The target is the serine/threonine-protein kinase RsbW from Paracoccus.

Target sequence: MSRTEFTIRATLEEVDGLSRSLADLARPCLPAEKLVGLEIAVAEALNNVVLHGYKGREGTISAALVIRDAAVTVEIRDRGQRVPEGALAAARSLDDLDPLVESGRGLGLIAGLSDRLDYDSGPDGNRLTLEFDRQDAAA

Starting nanobody, numbered sequentially along the chain: QVQLVESGGGLVQVGGSLRLSCVVSGSSFGLGRVGWYRQAPGKRREMVADIYFIGIIFYAGSVKGRFTISRDNAKKTSYLQMNNVKPEDTGVYYCRLKYFGTYWGQGTQVTVSS

A model of the two together, with the target as the first chain:
């Protein structure tokens, strides 16, 4: 098991750099196709923190990449505005979205690209956890 | 309530072809990851093919080049085209949807006869 941690300012420029760093660390651990899913999900999650969590205000984003035998985990923490409770429930119960429709992305897109998604918010801020199995249950 | 119903299973001769369908009802198909798994008697359930809503596809090595997974989002349906089937392809085939959780169908039997 290994854990690598990052802390950045919540800007689109620094989010872009963080996205690349997380993908580079995950690359040797995931099949290429699953790495594409991770890259898209992480970028969407980080952009949402900047654009919707902080809305142009100053703030920080902390992230960790955790590599275990079975899975790669990305943890993203911020102290910005949380995802509304209704939005998470709506994402879980959304009727079909056409993959070609580019609007309405959010947590649904991220959940569809990861193997597991957990979101927690409390007095210490927000935490999004994405998990990617290193091998689907073909063993 | 998400429900998955597989169909299209049956008897097929070695070297033949069969097409399985999985119809999903309820929410969550359009962004969900759809997969096909199989279980032979006395063995663990194993992944056969998996398809993301954005078109990324995985195959088990044992079926690559013979099986093709696809999805039709308008019909909320996934298909597994099985070509050049072998005796080891015999088993119960399960459809699985992953989106904020994992949902399984009840399975459809495929039997490959010589």
């Amino acid at each position: 098991m290994s854990r690598t941690e990052f802390t950045i300012r919540a800007t689109l420029e620094e989010v872009d750099g963080l996205s690349r760093s997380l993908a580079d660390l995950a690359r040797p651990c995931l099949p290429a196709e699953k790495l594409v899913g991770l890259e898209i999900a992480v970028a969407e999650a980080l952009n949402n923190v900047v654009l919707h969590g902080y809305k142009g205000r100053e703030g920080t984003i902390s992230a960790a990449l955790v590599i275990r035998d079975a899975a790669v985990t990305v943890e993203i923490r911020d102290r910005g505005q949380r995802v509304p409770e209704g939005a998470l429930a709506a994402a879980r119960s959304l009727d079909d979205l056409d993959p070609l429709v580019e609007s309405g992305r959010g947590l649904g897109l991220i959940a569809g690209l990861s193997d597991r998604l957990d979101y927690d918010s409390g007095p210490d801020g927000n935490r999004l956890t994405l998990e990617f199995d290193r091998q689907d249950a073909a063993a | 309530q998400v429900q998955l119903v597989e169909s299209g299973g049956g008897l097929v001769q070695v070297g033949g072809s069969l097409r399985l369908s999985c119809v999903v009802s309820g929410s969550s198909f359009g962004l969900g990851r759809v997969g096909w798994y199989r279980q032979a008697p006395g063995k663990r359930r194993e992944m056969v093919a998996d398809i993301y809503f954005i078109g990324i596809i995985f195959y088990a090595g044992s079926v690559k080049g013979r099986f093709t997974i696809s999805r039709d989002n308008a019909k909320k349906t996934s298909y597994l085209q099985m070509n050049n089937v072998k005796p080891e392809d015999t088993g119960v085939y399960y459809c699985r949807l992953k989106y904020f959780g994992t949902y399984w169908g009840q399975g459809t039997q495929v039997t490959v006869s010589s």

All structures and outcomes here are computed predictions, not measurements.

## Position 32

Q: What does G to A at position 32, in the binder's CDR1, do?

A: Predicted binding is reduced. Neither design is placed reliably on the target, so no contacts explain the difference. The starting design remains the parent.

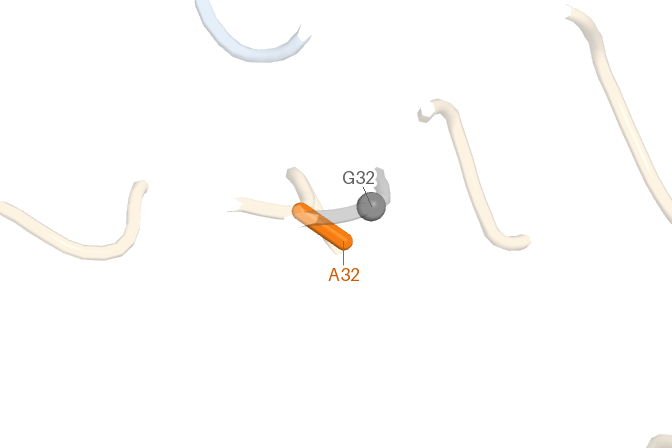
G to A at position 32, with no target residue near enough to draw; close-ups show old side chains in gray, new ones in orange and target residues in blue. In every panel, a dashed line is a polar contact in that particular model; only those that persist from model to model count as bonds in the text.

## Positions 28, 50 and 100

Q: What about one substitution per CDR: S to L at position 28, D to P at 50 and F to W at 100?

A: The trio is predicted to destabilize the complex and is dropped. Without a dependable pose, the cause is unclear.

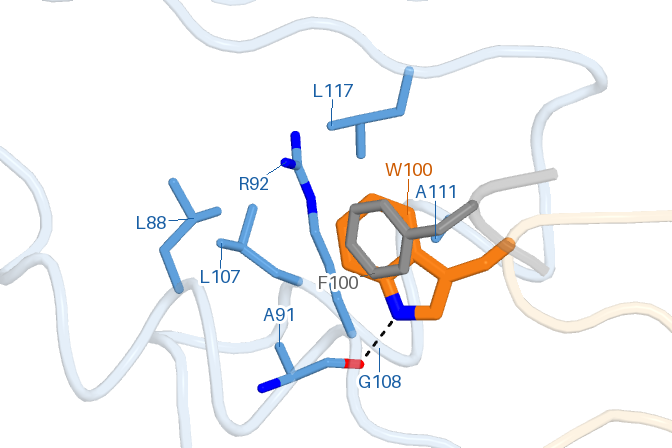
F to W at position 100, near target L88, A91, R92 and A111.

## Positions 52 and 100

Q: How do Y to Q at position 52 (CDR2) and F to I at 100 (CDR3) fare?

A: Predicted binding is reduced, so the parent stays. Two aromatic rings are gone, but the pose remains too uncertain to say which matters.

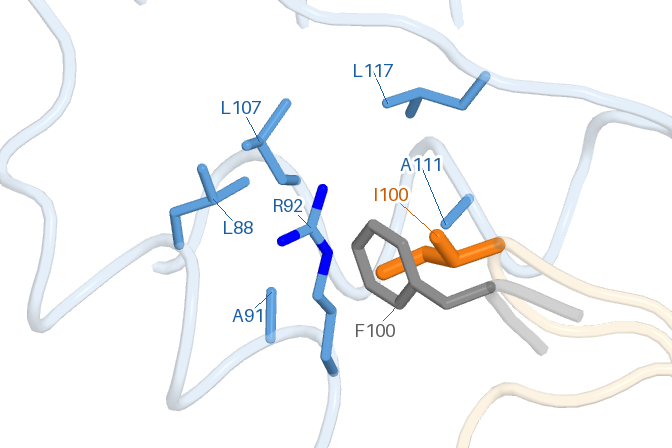
F to I at position 100, near target L88, A91 and R92.

## Positions 31 and 53

Q: What follows from L to H at position 31 (CDR1) and F to S at 53 (CDR2)?

A: Predicted binding is improved, and this variant becomes the parent. A credible pose appears, with H31 against target P99 and G108, and S53 also against P99. Polar side chains may suit this partly exposed surface better than greasy ones, though the credit cannot be divided.

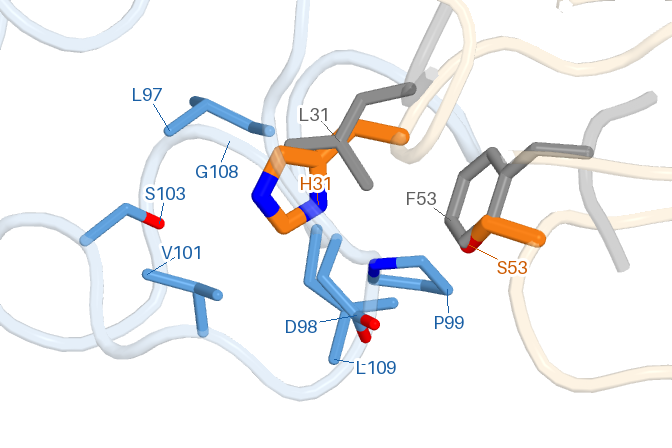
L to H at position 31 and F to S at 53, near target P99, G108 and L109.

## Positions 31, 53 and 99

Q: What happens with H to N at position 31, S to Y at 53 and Y to K at 99 (CDR3)?

A: They are predicted to destabilize the complex greatly and are discarded. No reliable pose remains. Besides the contacts of H31 and S53, the parent has binder Y99 resting on target A91 and G108 and hydrogen-bonding to the A91 backbone. Flexible, charged lysine is probably a poor replacement for that ring, but all three substitutions could contribute.

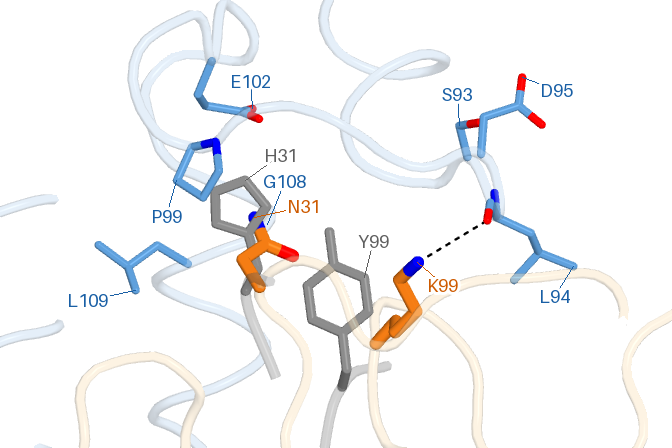
H to N at position 31 and Y to K at 99, near target L94, P99 and G108.

## Positions 27 and 30

Q: Do S to G at position 27 and G to N at 30, both in CDR1, matter?

A: Predicted binding is essentially unchanged, and the parent is kept. S27 only grazes target L94, and G30 target L97 and P99, so losing these contacts plausibly costs little. Elsewhere, gains and losses include a new salt bridge from binder R33 to target D136.

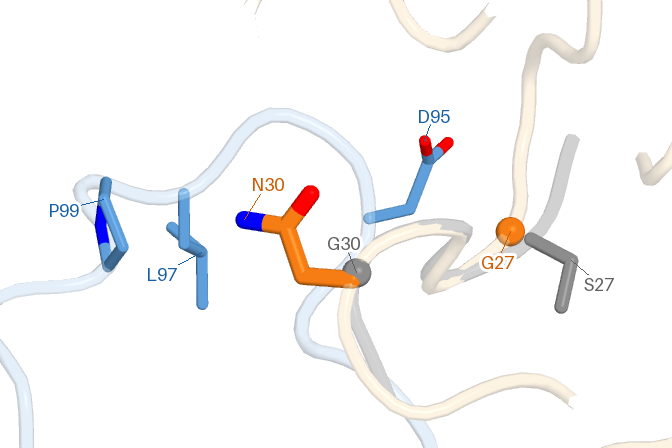
S to G at position 27 and G to N at 30, near target D95, L97 and P99.

## Position 58

Q: What is the effect of F to G at position 58, in CDR2?

A: It is predicted to stabilize the complex greatly, giving a new parent. F58 lies against target A32, E33 and V36, whereas glycine makes no lasting contact. Binder H31 gains target L109, R33 pairs with target D136, and Y37 moves from target D136 to A138. Binder Y52 loses its hydrogen bond to the target E33 backbone.

The bulky ring may have kept the binder from settling. The L109 and D136 gains also appeared in the previous variant without benefit, so they are unlikely to be the whole explanation.

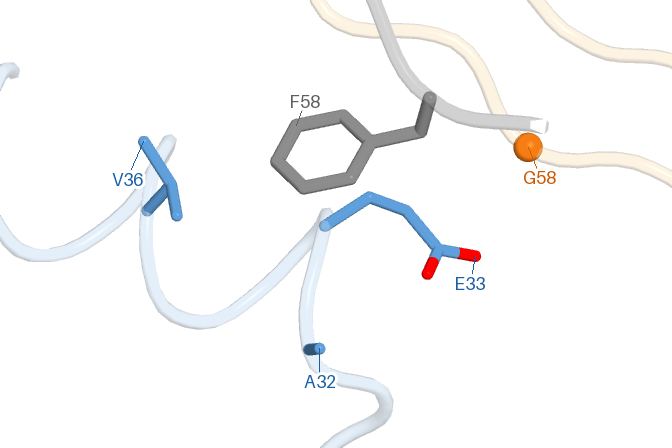
F to G at position 58, beside target A32, E33 and V36.

## Positions 30 and 54

Q: How does the binder take G to S at position 30 with I to D at 54 (CDR2)?

A: Predicted binding is sharply reduced, and the pair is left behind. The pose becomes uncertain. G30 only brushes the target, but I54 sits on target I40 and L113. Putting a charge on that hydrophobic patch is the likelier cause.

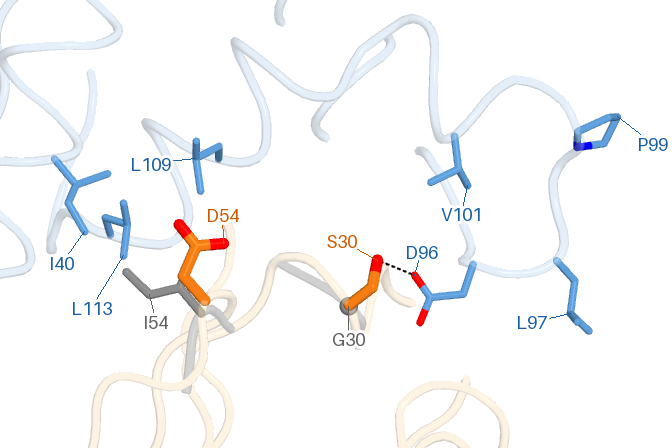
G to S at position 30 and I to D at 54, near target I40, P99 and L113.

## Positions 50 and 98

Q: What comes of D to G at position 50 (CDR2) and K to S at 98 (CDR3)?

A: The pair is predicted to destabilize the complex severely, so the parent stands. K98 forms salt bridges with target D115, D133 and D136; serine offers only a hydrogen bond to D115, and the pose shifts. Losing the positive charge probably outweighs any relief from removing binder D50, which sits near the like-charged target D136.

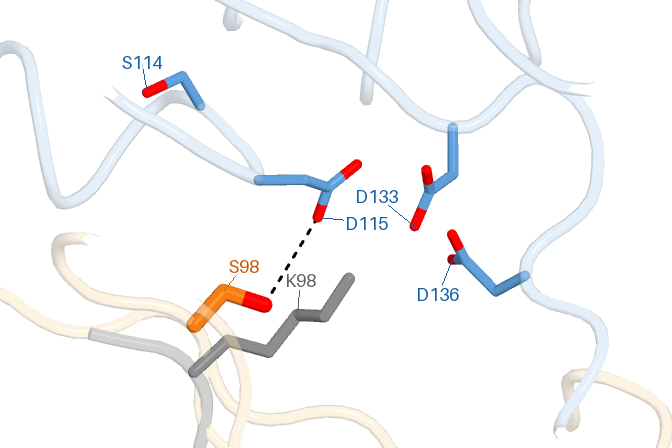
K to S at position 98, near target D115, D133 and D136.

## Positions 30 and 33

Q: What if CDR1 takes G to A at position 30 and R to E at 33?

A: Predicted binding is much reduced, and neither is kept. No trustworthy pose survives. Binder R33 makes salt bridges with target D115 and D136, which glutamate would be expected to repel. That seems more important than the marginal contacts of G30.

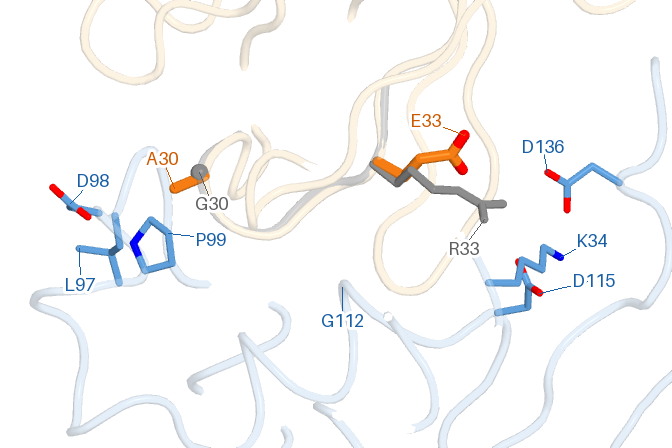
G to A at position 30 and R to E at 33, laid onto the parent's pose near target K34, D115 and D136.

## Positions 28, 56 and 57

Q: How about S to Q at position 28 (CDR1), with I to V at 56 and I to T at 57 (CDR2)?

A: Predicted binding is improved, making this the parent. Q28 trades a backbone hydrogen bond with target L94 for light contact with target R92 to L94. V56 keeps isoleucine's packing on target E33 and V36, and T57 newly skims E33. Binder S27 now packs against target L94, and Y99 against target R92. Smaller CDR2 side chains may fit more easily, but no substitution is isolated.

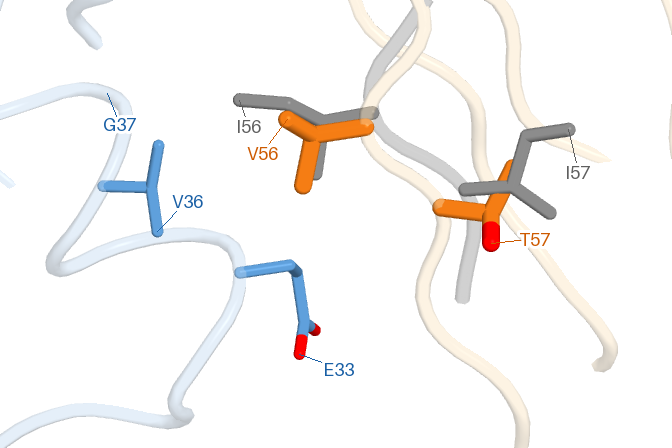
I to V at position 56 and I to T at 57, near target E33, V36 and G37.

## Positions 29 and 32

Q: What do F to L at position 29 and G to A at 32, both in CDR1, bring?

A: They are predicted to destabilize the complex and are set aside. Neither position holds the target firmly before or after, yet the salt bridges from binder R33 to target D136 and binder K98 to target D115 disappear. Alanine at 32 also fared worse alone, suggesting that the loop's shape depends on glycine.

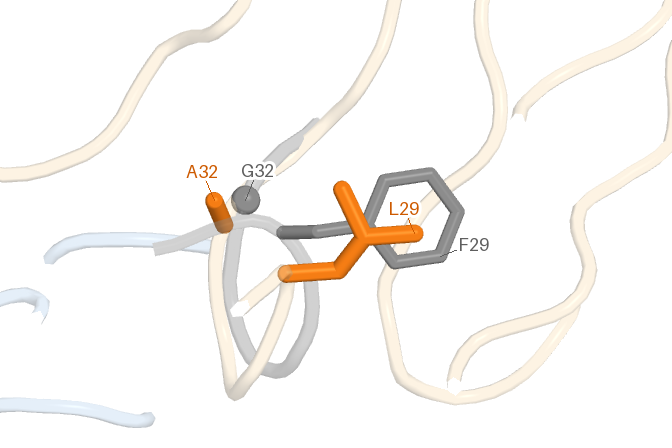
F to L at position 29 and G to A at 32, with no target residue near enough to draw.

## Positions 29, 99 and 101

Q: What results from F to L at position 29, Y to H at 99 and G to E at 101 (CDR3)?

A: Predicted binding is greatly reduced, and the parent holds. The pose shifts: H99 hydrogen-bonds to target E39, abandoning tyrosine's seat on target A91, R92, G108 and G112. E101 only grazes target R20, and L29 makes no stable contact. Histidine may be too small for that seat, though the other substitutions could share the blame.

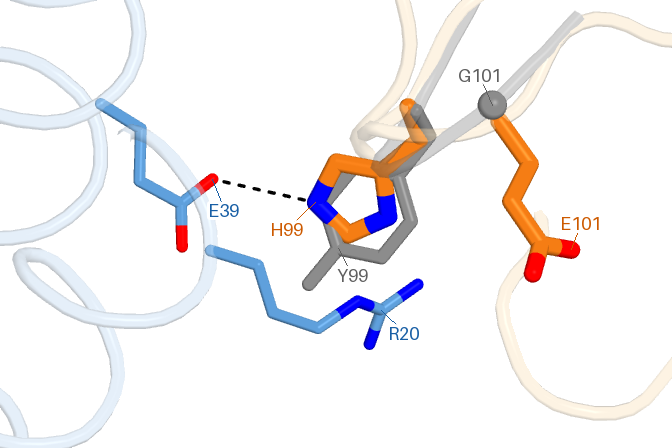
Y to H at position 99 and G to E at 101, with the parent laid onto the new pose near target R20 and E39.

## Positions 31, 52 and 99

Q: Where do H to Y at position 31, Y to Q at 52 and Y to F at 99 lead?

A: Together they are predicted to destabilize the complex strongly and are not retained. The pose becomes unreliable. In the parent, H31 touches target G108 and L109, and Y52 lies on target E33 and L113. Phenylalanine at 99 keeps a ring but lacks the hydroxyl that presumably bonds to target A91. Any of these changes could matter.

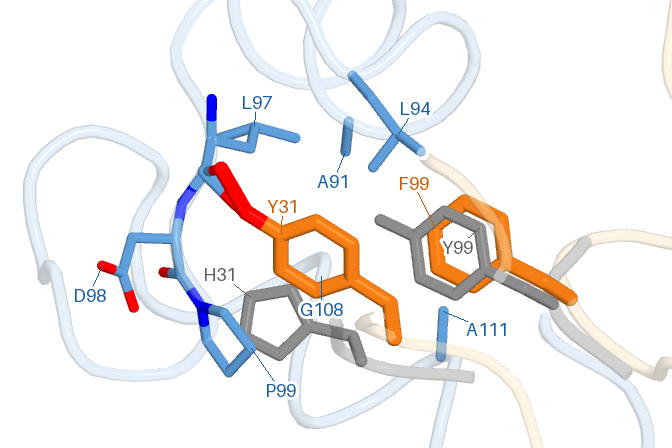
H to Y at position 31 and Y to F at 99, near target A91, L94 and G108.

## Positions 27, 52 and 99

Q: What is the outcome of S to R at position 27, Y to K at 52 and Y to G at 99?

A: Predicted binding is heavily reduced, leaving the parent in place. The variant has no convincing pose. Arginine and lysine put charges where the parent touches target L94 and L113, and glycine removes the Y99 side chain entirely, all plausible costs.

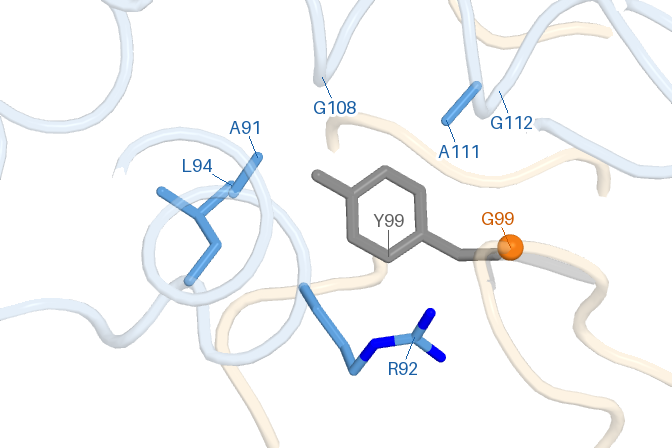
Y to G at position 99, laid onto the parent's pose near target A91, R92, G108 and G112.

## What the predictions favor

The best design carries Q28, H31, S53, V56, T57 and G58. Its predicted binding is greatly improved over the start, with a confidently modelled interface.

Best design: QVQLVESGGGLVQVGGSLRLSCVVSGSQFGHGRVGWYRQAPGKRREMVADIYSIGVTGYAGSVKGRFTISRDNAKKTSYLQMNNVKPEDTGVYYCRLKYFGTYWGQGTQVTVSS

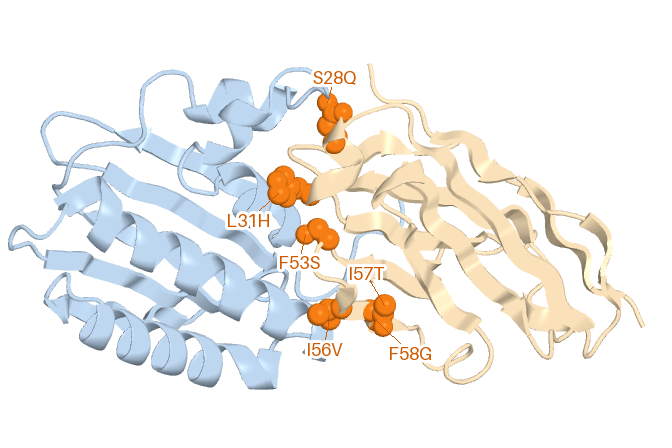
The final complex, with the target pale blue, the binder pale orange and side chains that differ from the start as orange spheres.

The predictions favor positive side chains at binder positions 33 and 98, facing the acidic target residues D115, D133 and D136. They favor tyrosine at 99, bonded to the target A91 backbone, beside F100 on target L88, A91, R92 and A111. Binder H31 covers target G108 and L109, while Y52 and hydrophobic I54 cover target L113. Framework Y37, R45 and W104 rest on target A138.

Near target E33 and V36, small side chains are favored, most clearly glycine at 58, the only gain traced to a single substitution. Most other preferences are inferred from combined changes. The predictions argue against reversing or removing the charges at 33 and 98, putting a charge at 54, and replacing G32, Y52 or Y99.